Designing a minibinder against HicA

The target is HicA from Enterobacterales: MEIEYPNKESGCRRQKTLSDVFSRPINGSIKWSDIEALFTALGAEIHEREGSRIAVLLNGEKRIFHRPHPRPTTDKGAVNSIRIWLDSLGIKP

The starting design is a minibinder of 64 residues: QKKMTKKEIIKTLERIKDDTELMEYTAKFFKEQGDKDSVKRAEKDMKDDDKRSKKLIKLLKELQ

The two are predicted to dock like this:
Amino acid sequence: MEIEYPNKESGCRRQKTLSDVFSRPINGSIKWSDIEALFTALGAEIHEREGSRIAVLLNGEKRIFHRPHPRPTTDKGAVNSIRIWLDSLGIKP
Amino acid sequence: QKKMTKKEIIKTLERIKDDTELMEYTAKFFKEQGDKDSVKRAEKDMKDDDKRSKKLIKLLKELQ
């Protein structure tokens, strides 16, 4: 899938984040802020829910994920979950 | 004034129900993918939703 990003600088960073999400071995250093920026760049709606929960609506599908607290990075389990979901939507680097 | 009305309690219970349904759907998806960590997180969320719902239902009964 070819992804259209709003500008060159943002697109390079979002594409790097997408590639990092699909990296093997699983990358445990991805900033959660970059995950949310990637979702937004892909056209997702992000809605705050109870506590650390967010609902992410993307391509007509909705899933709940958790923001890490207080760490800025996304744990490997969450990265893997995100990769699985994006792959199921046909979104790959 | 600061007390929840019956209407506010019912609205909150509906929101919790929507969230629980989304968590069930999320858990089913990740269970099919073998993602045990995501399933455990969703099950914890659903348990927390159940506890909160029970408290609100009790409060609603007290207002009737």
């Amino acid at each position: 899938m070819e992804i259209e990003y709003p500008n060159k600088e943002s697109g390079c960073r979002r594409q790097k984040t997408l590639s990092d999400v699909f990296s093997r071995p699983i990358n445990g250093s991805i900033k959660w802020s970059d995950i949310e920026a990637l979702f937004t760049a892909l056209g997702a709606e992000i809605h705050e829910r109870e506590g650390s929960r967010i609902a992410v609506l993307l391509n007509g599908e909705k899933r709940i994920f958790h923001r890490p607290h207080p760490r800025p990075t996304t744990d490997k389990g969450a990265v893997n979950s995100i990769r699985i979901w994006l792959d199921s939507l046909g979104i790959k680097p | 004034q600061k007390k929840m009305t019956k209407k506010e309690i019912i609205k909150t219970l509906e929101r919790i129900k929507d969230d629980t349904e989304l968590m069930e759907y999320t858990a089913k998806f990740f269970k099919e993918q073998g993602d045990k960590d995501s399933v455990k997180r969703a099950e914890k969320d659903m348990k927390d939703d159940d506890k909160r719902s029970k408290k609100l239902i009790k409060l609603l009964k007290e207002l009737q």

Nothing here was measured, and the structures and outcomes alike are computed predictions.

The first variant combines K2R, in a loop at the start of the binder, with Q33K in helix 1. Neither original residue has contacts to describe, because the starting design cannot be placed reliably on HicA. Per the model, the pair probably boosts affinity. The binder now adopts a defined pose, with K33 resting against target I84 and R2 making no lasting contact. The hydrocarbon stem of lysine may suit the nonpolar isoleucine, but neither mutation can be credited separately. Both are kept in the parent sequence, the best design so far, from which each new variant is made.

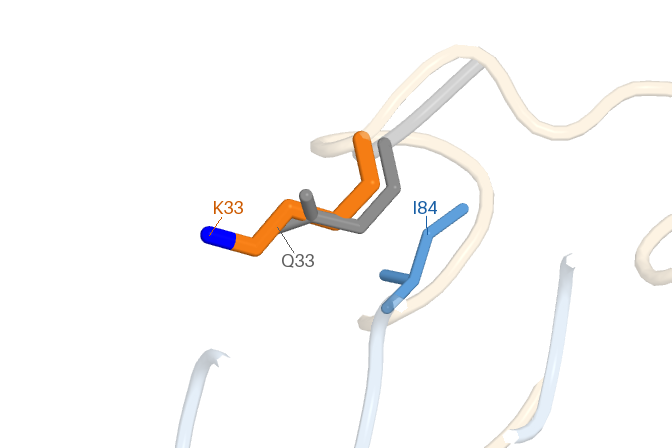
Binder mutation Q33K beside target I84, with the old side chain in gray, the new one in orange and the target in blue. In every panel, a dashed line is a polar contact in that particular model; only those that persist from model to model count as bonds in the text.

The next variant pairs D19Y in helix 1 with R52Q in helix 2. Binder D19 forms a salt bridge with target R49, and binder R52 forms one with target E50. If both mutations are made, binding is predicted to be far poorer. The complex loses its defined arrangement, plausibly because neutral side chains cannot replace either charge pairing. The parent sequence stands.

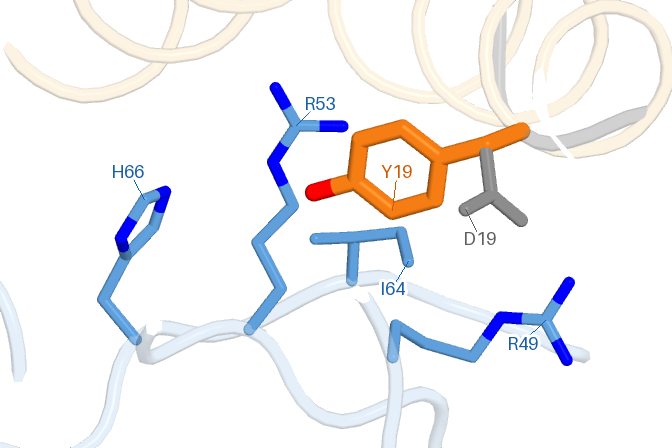
D19Y overlaid on the parent pose, with target R49, R53, I64 and H66.

L22Y alters a helix 1 leucine that lies against target K62, R63 and I64. The variant is modelled to be about as good a binder as the parent sequence. Y22 hydrogen bonds to the backbone of target G60 and contacts E61 and K62. Elsewhere, binder D18 and D19 gain salt bridges to target K62, and binder D45 settles against target H66. However, binder Y25 loses its hydrogen bond to target E61, and binder F29 loses contact with target R63 and W85. Gains and losses appear to cancel, and leucine stays.

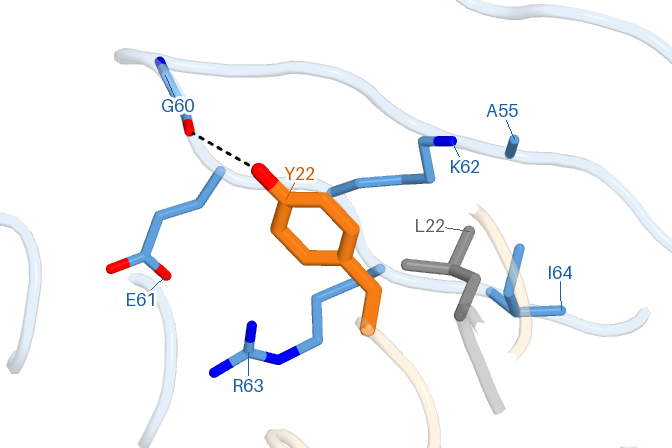
L22Y with target A55, G60, E61, K62, R63 and I64.

R15F in helix 1 is tried with R41Y in helix 2. Binder R15 makes a salt bridge with target E50, whereas R41 only grazes target H66, D75 and A78. In essence, the pair pushes predicted binding sharply downward. No reliable complex emerges, and neither mutation is kept. Losing the charge pairing with E50 is a reasonable explanation, although this variant cannot separate the two changes.

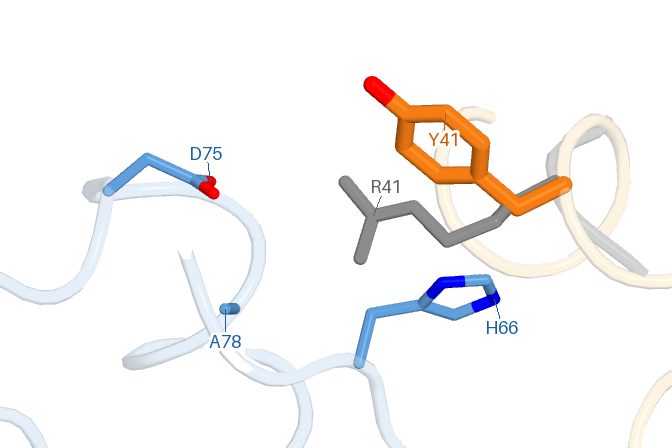
R41Y overlaid on the parent pose, with target H66, D75 and A78.

Another variant carries Y25K and D45E. Y25, in helix 1, hydrogen bonds to target E61 and leans on R63. D45, in helix 2, engages target R53 through a salt bridge and a backbone hydrogen bond, and also hydrogen bonds to target H66. In the prediction, the combined change seems to hurt badly. The binder's placement becomes uncertain, perhaps because lysine lacks the aromatic face or because the longer glutamate misplaces its charge. Both mutations are dropped.

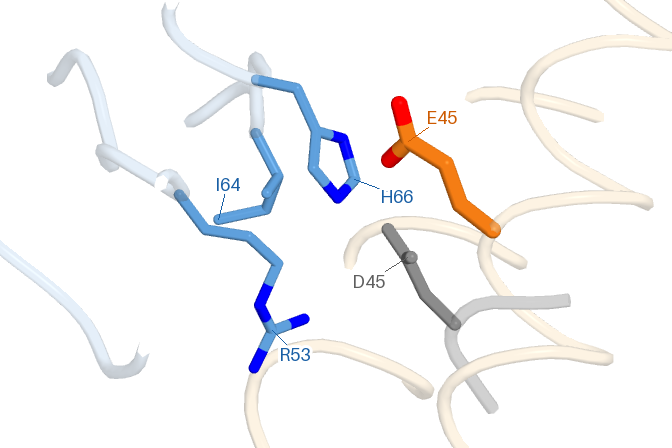
D45E with target R53, I64 and H66.

S38T adds a methyl group to a helix 2 serine that hydrogen bonds to target S81. The net result is improved predicted binding. T38 only brushes S81, and binder D35 also loses its hydrogen bond to that residue, so the contacts do not explain the gain. S38T joins the parent sequence.

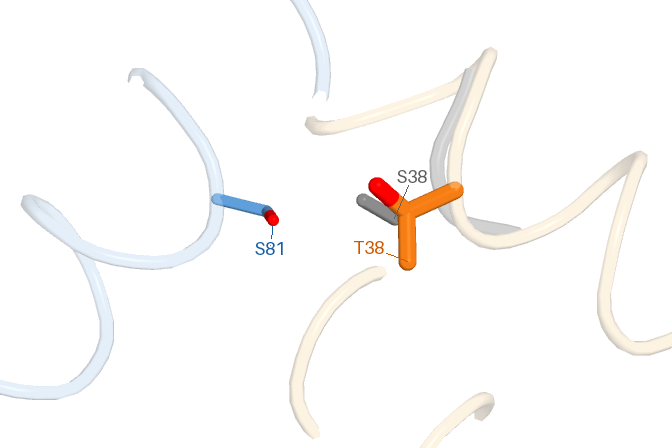
S38T with target S81.

K33I and D45H are then made together. K33 in helix 1 contacts target I84, while D45 in helix 2 has a salt bridge to target R53 and a hydrogen bond to H66. According to the model, the pair probably lowers affinity greatly. No dependable pose remains. Histidine cannot supply the negative charge that complements R53, which may account for the loss, although the branched isoleucine could also contribute. Neither is adopted.

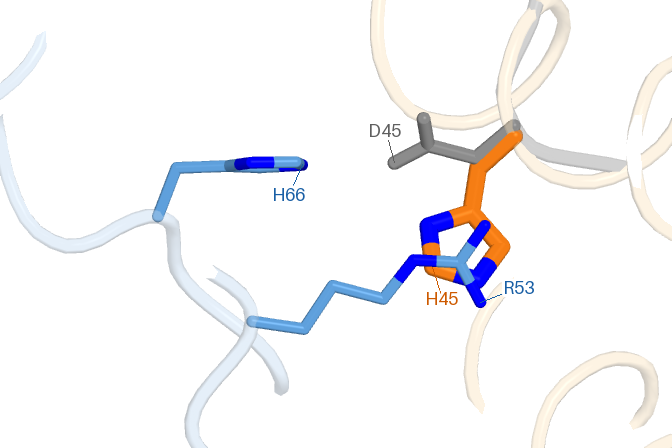
D45H overlaid on the parent pose, with target R53 and H66.

R41H replaces a helix 2 arginine that lies against target H66 in the current parent sequence. With this mutation, computed binding is likely to be comparable. H41 has no persistent partner on HicA, suggesting that the arginine's contact adds little. It also suggests that R15F was the more damaging half of the earlier pair, although tyrosine need not behave like histidine. R41 is retained.

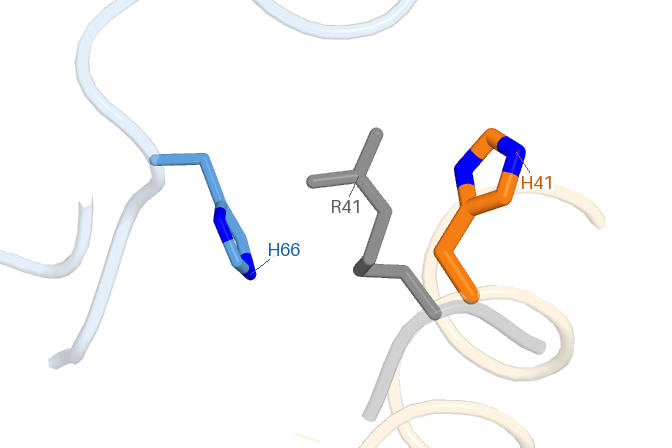
R41H with target H66.

R15H changes only the helix 1 arginine that pairs with target E50. This variant is predicted to be a much worse binder than the parent sequence. It has no well-defined position on the target. Histidine is shorter than arginine and mostly uncharged at neutral pH, so it probably cannot maintain the salt bridge, a limitation that phenylalanine shares. R15 stays.

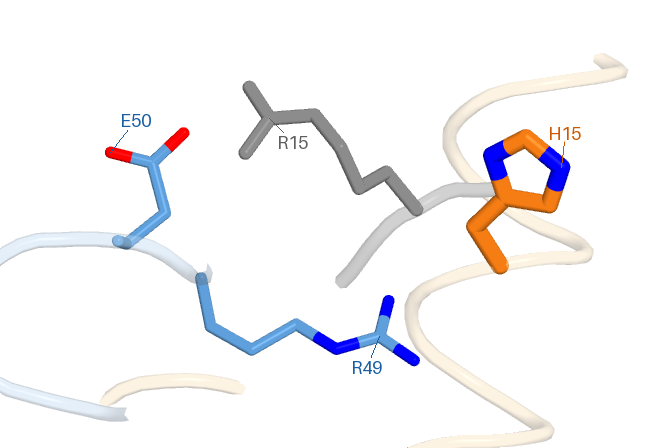
R15H with target R49 and E50.

F30A removes a helix 1 ring that nestles against target F65, S81 and I84. Put simply, the mutation drives modelled binding steeply downward. The model can no longer settle on a complex. Alanine's methyl group is presumably too small to cover this largely nonpolar patch, so the benefit of burying it is lost. The phenylalanine is kept.

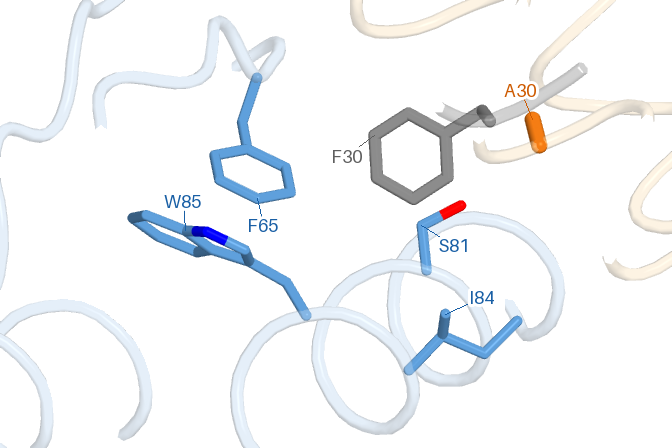
F30A with target F65, S81, I84 and W85.

R52E reverses the charge of the helix 2 residue that forms a salt bridge with target E50. The change seems to hurt predicted binding severely. A reliable pose is again absent, probably because an attraction has become a repulsion between carboxylates. The earlier variant containing R52Q is consistent with a need for positive charge here, and R52 remains.

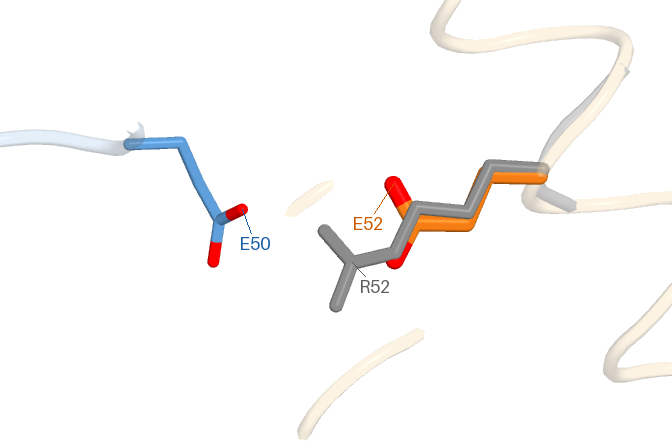
R52E overlaid on the parent pose, with target E50.

F29Q puts an amide in place of a helix 1 ring that contacts target R63, I84, W85 and S88. The upshot is far poorer predicted binding. The variant finds no consistent place on HicA and is set aside. A flexible, polar glutamine is probably a weak substitute for a flat, nonpolar ring beside isoleucine, tryptophan and the stem of an arginine.

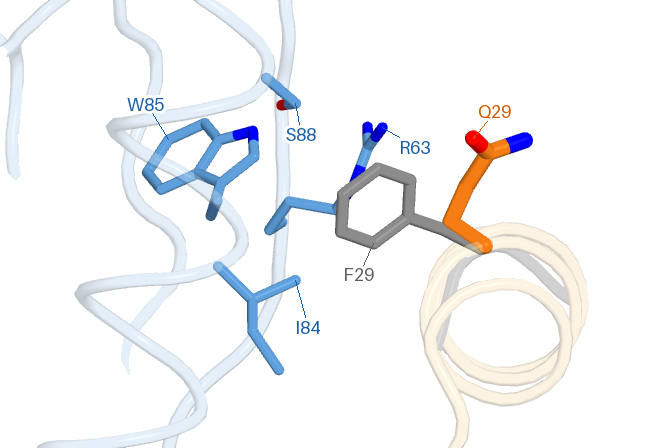
F29Q overlaid on the parent pose, with target R63, I84, W85 and S88.

F29Y adds a hydroxyl to the same ring, which sits among target R63, I84, W85 and S88. Per the model, this mutation probably reduces affinity by a wide margin. The binder cannot be positioned with confidence, so aromatic character alone appears insufficient. The hydroxyl may crowd the site or become buried without a hydrogen bonding partner. The parent sequence keeps F29.

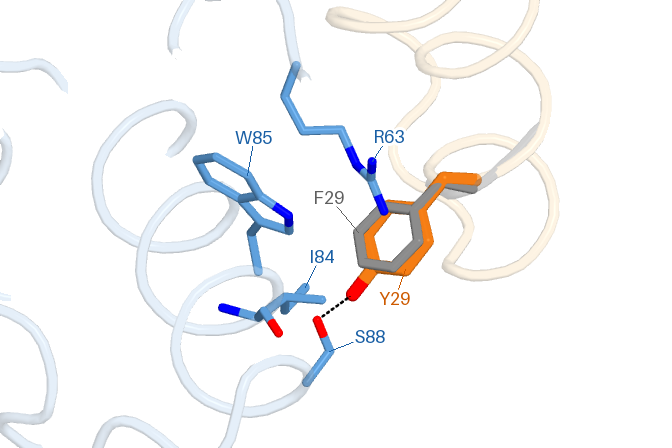
F29Y with target R63, I84, W85 and S88.

A42L enlarges a helix 2 alanine that has no stable contact with HicA. If this mutation is made, binding is expected to be far better. L42 lightly touches target I64, while binder D19, on the other helix, gains a salt bridge with target R53 and a hydrogen bond to the backbone of target E50. The direct contact seems too slight for so large an effect. Leucine may instead fill space near the interface and help seat both helices, improving polar contacts some distance away. A42L is carried forward.

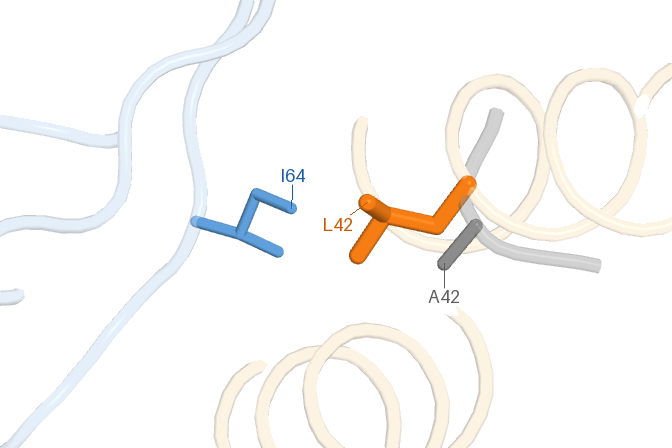
A42L with target I64.

In this new parent sequence, F29K replaces the ring that still lies against target R63, I84, W85 and S88. The variant is computed to be a worse binder than its parent. K29 keeps only the contact with R63, where it also brings like charges together. As with glutamine and tyrosine, a more polar side chain seems less suited to this site. The loss is smaller than theirs, but the parent differs, so lysine cannot be judged the better substitute. It is not kept.

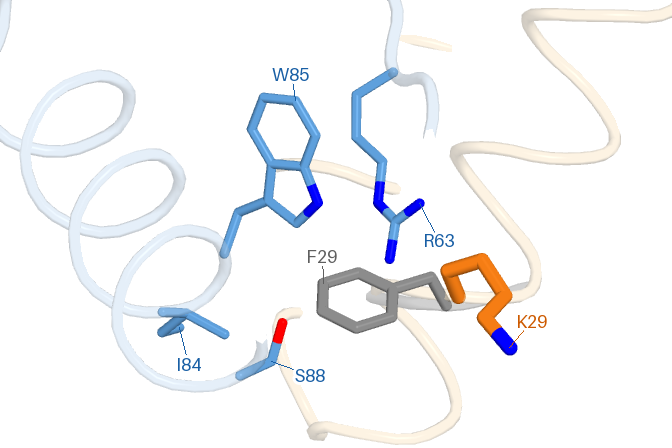
F29K with target R63, I84, W85 and S88.

D19E lengthens the helix 1 aspartate that now forms salt bridges with target R49 and R53 and hydrogen bonds to the backbone of target E50. In short, the mutation pushes predicted binding downward. E19 preserves the backbone bond and the R53 bridge, and rests against R49 and E50, but the R49 bridge is gone. The extra methylene probably moves the carboxylate away from the spot where it can serve both arginines. Aspartate stays.

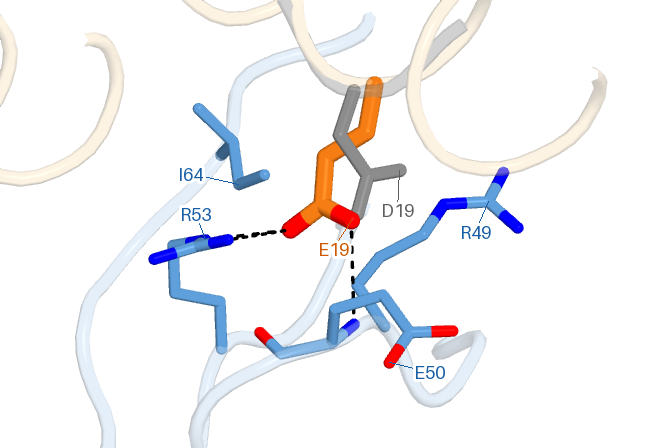
D19E with target R49, E50, R53 and I64.

L59E introduces a charge toward the end of helix 2, where the leucine makes no sustained contact with the target. The change seems to do essentially nothing to modelled binding. E59 likewise finds no steady partner, presumably because the position lies outside the interface. The parent sequence is unchanged.

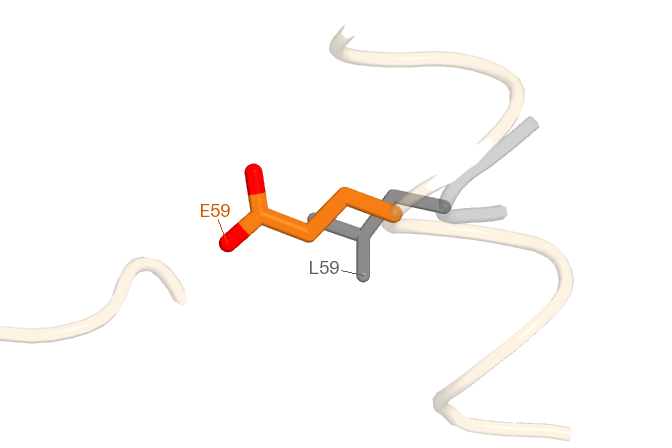
L59E, with no target residue near enough to be drawn.

The best design carries K2R, Q33K, S38T and A42L, and is predicted to bind far better than the starting design: QRKMTKKEIIKTLERIKDDTELMEYTAKFFKEKGDKDTVKRLEKDMKDDDKRSKKLIKLLKELQ

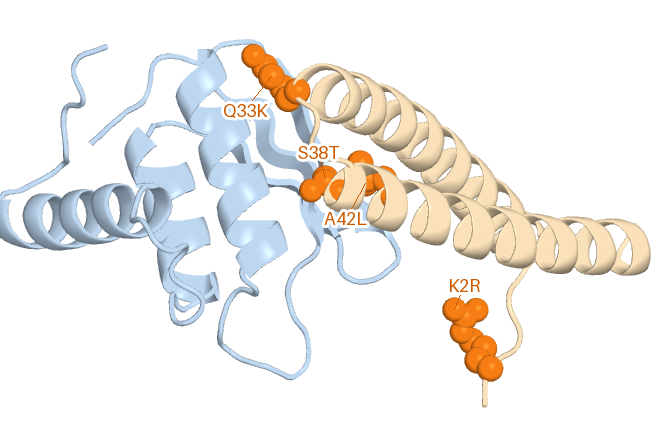
The final complex, with HicA in pale blue, the binder in pale orange and side chains that differ from the start as orange spheres.

The predictions favor a binder that covers the nonpolar surface of HicA with closely fitting side chains. Phenylalanine is preferred at binder position 29, against target R63, I84, W85 and S88, and at position 30, against target F65, S81 and I84. Binder L22, M23 and T26 extend this surface along the target strand around I64, and position 22 also tolerates tyrosine. In helix 2, leucine at 42 is strongly favored over alanine and threonine at 38 is favored over serine, although their direct contacts explain little. Binder K33 adds a contact with target I84, but its separate value is untested.

The predictions also favor accurately placed complementary charges. Arginines at binder positions 15 and 52 pair with target E50, and aspartate at 19 reaches both target R49 and R53. Binder D45 and D49 also pair with R53, although D45 was changed only alongside other mutations and D49 never. Binder R41 meets target D75 in the final complex but appears less critical, and position 59 seems to matter little. The changes to avoid are removing or reversing the charges facing E50, lengthening the acid at 19, shrinking F30 to alanine, and adding polarity at 29, even a single hydroxyl.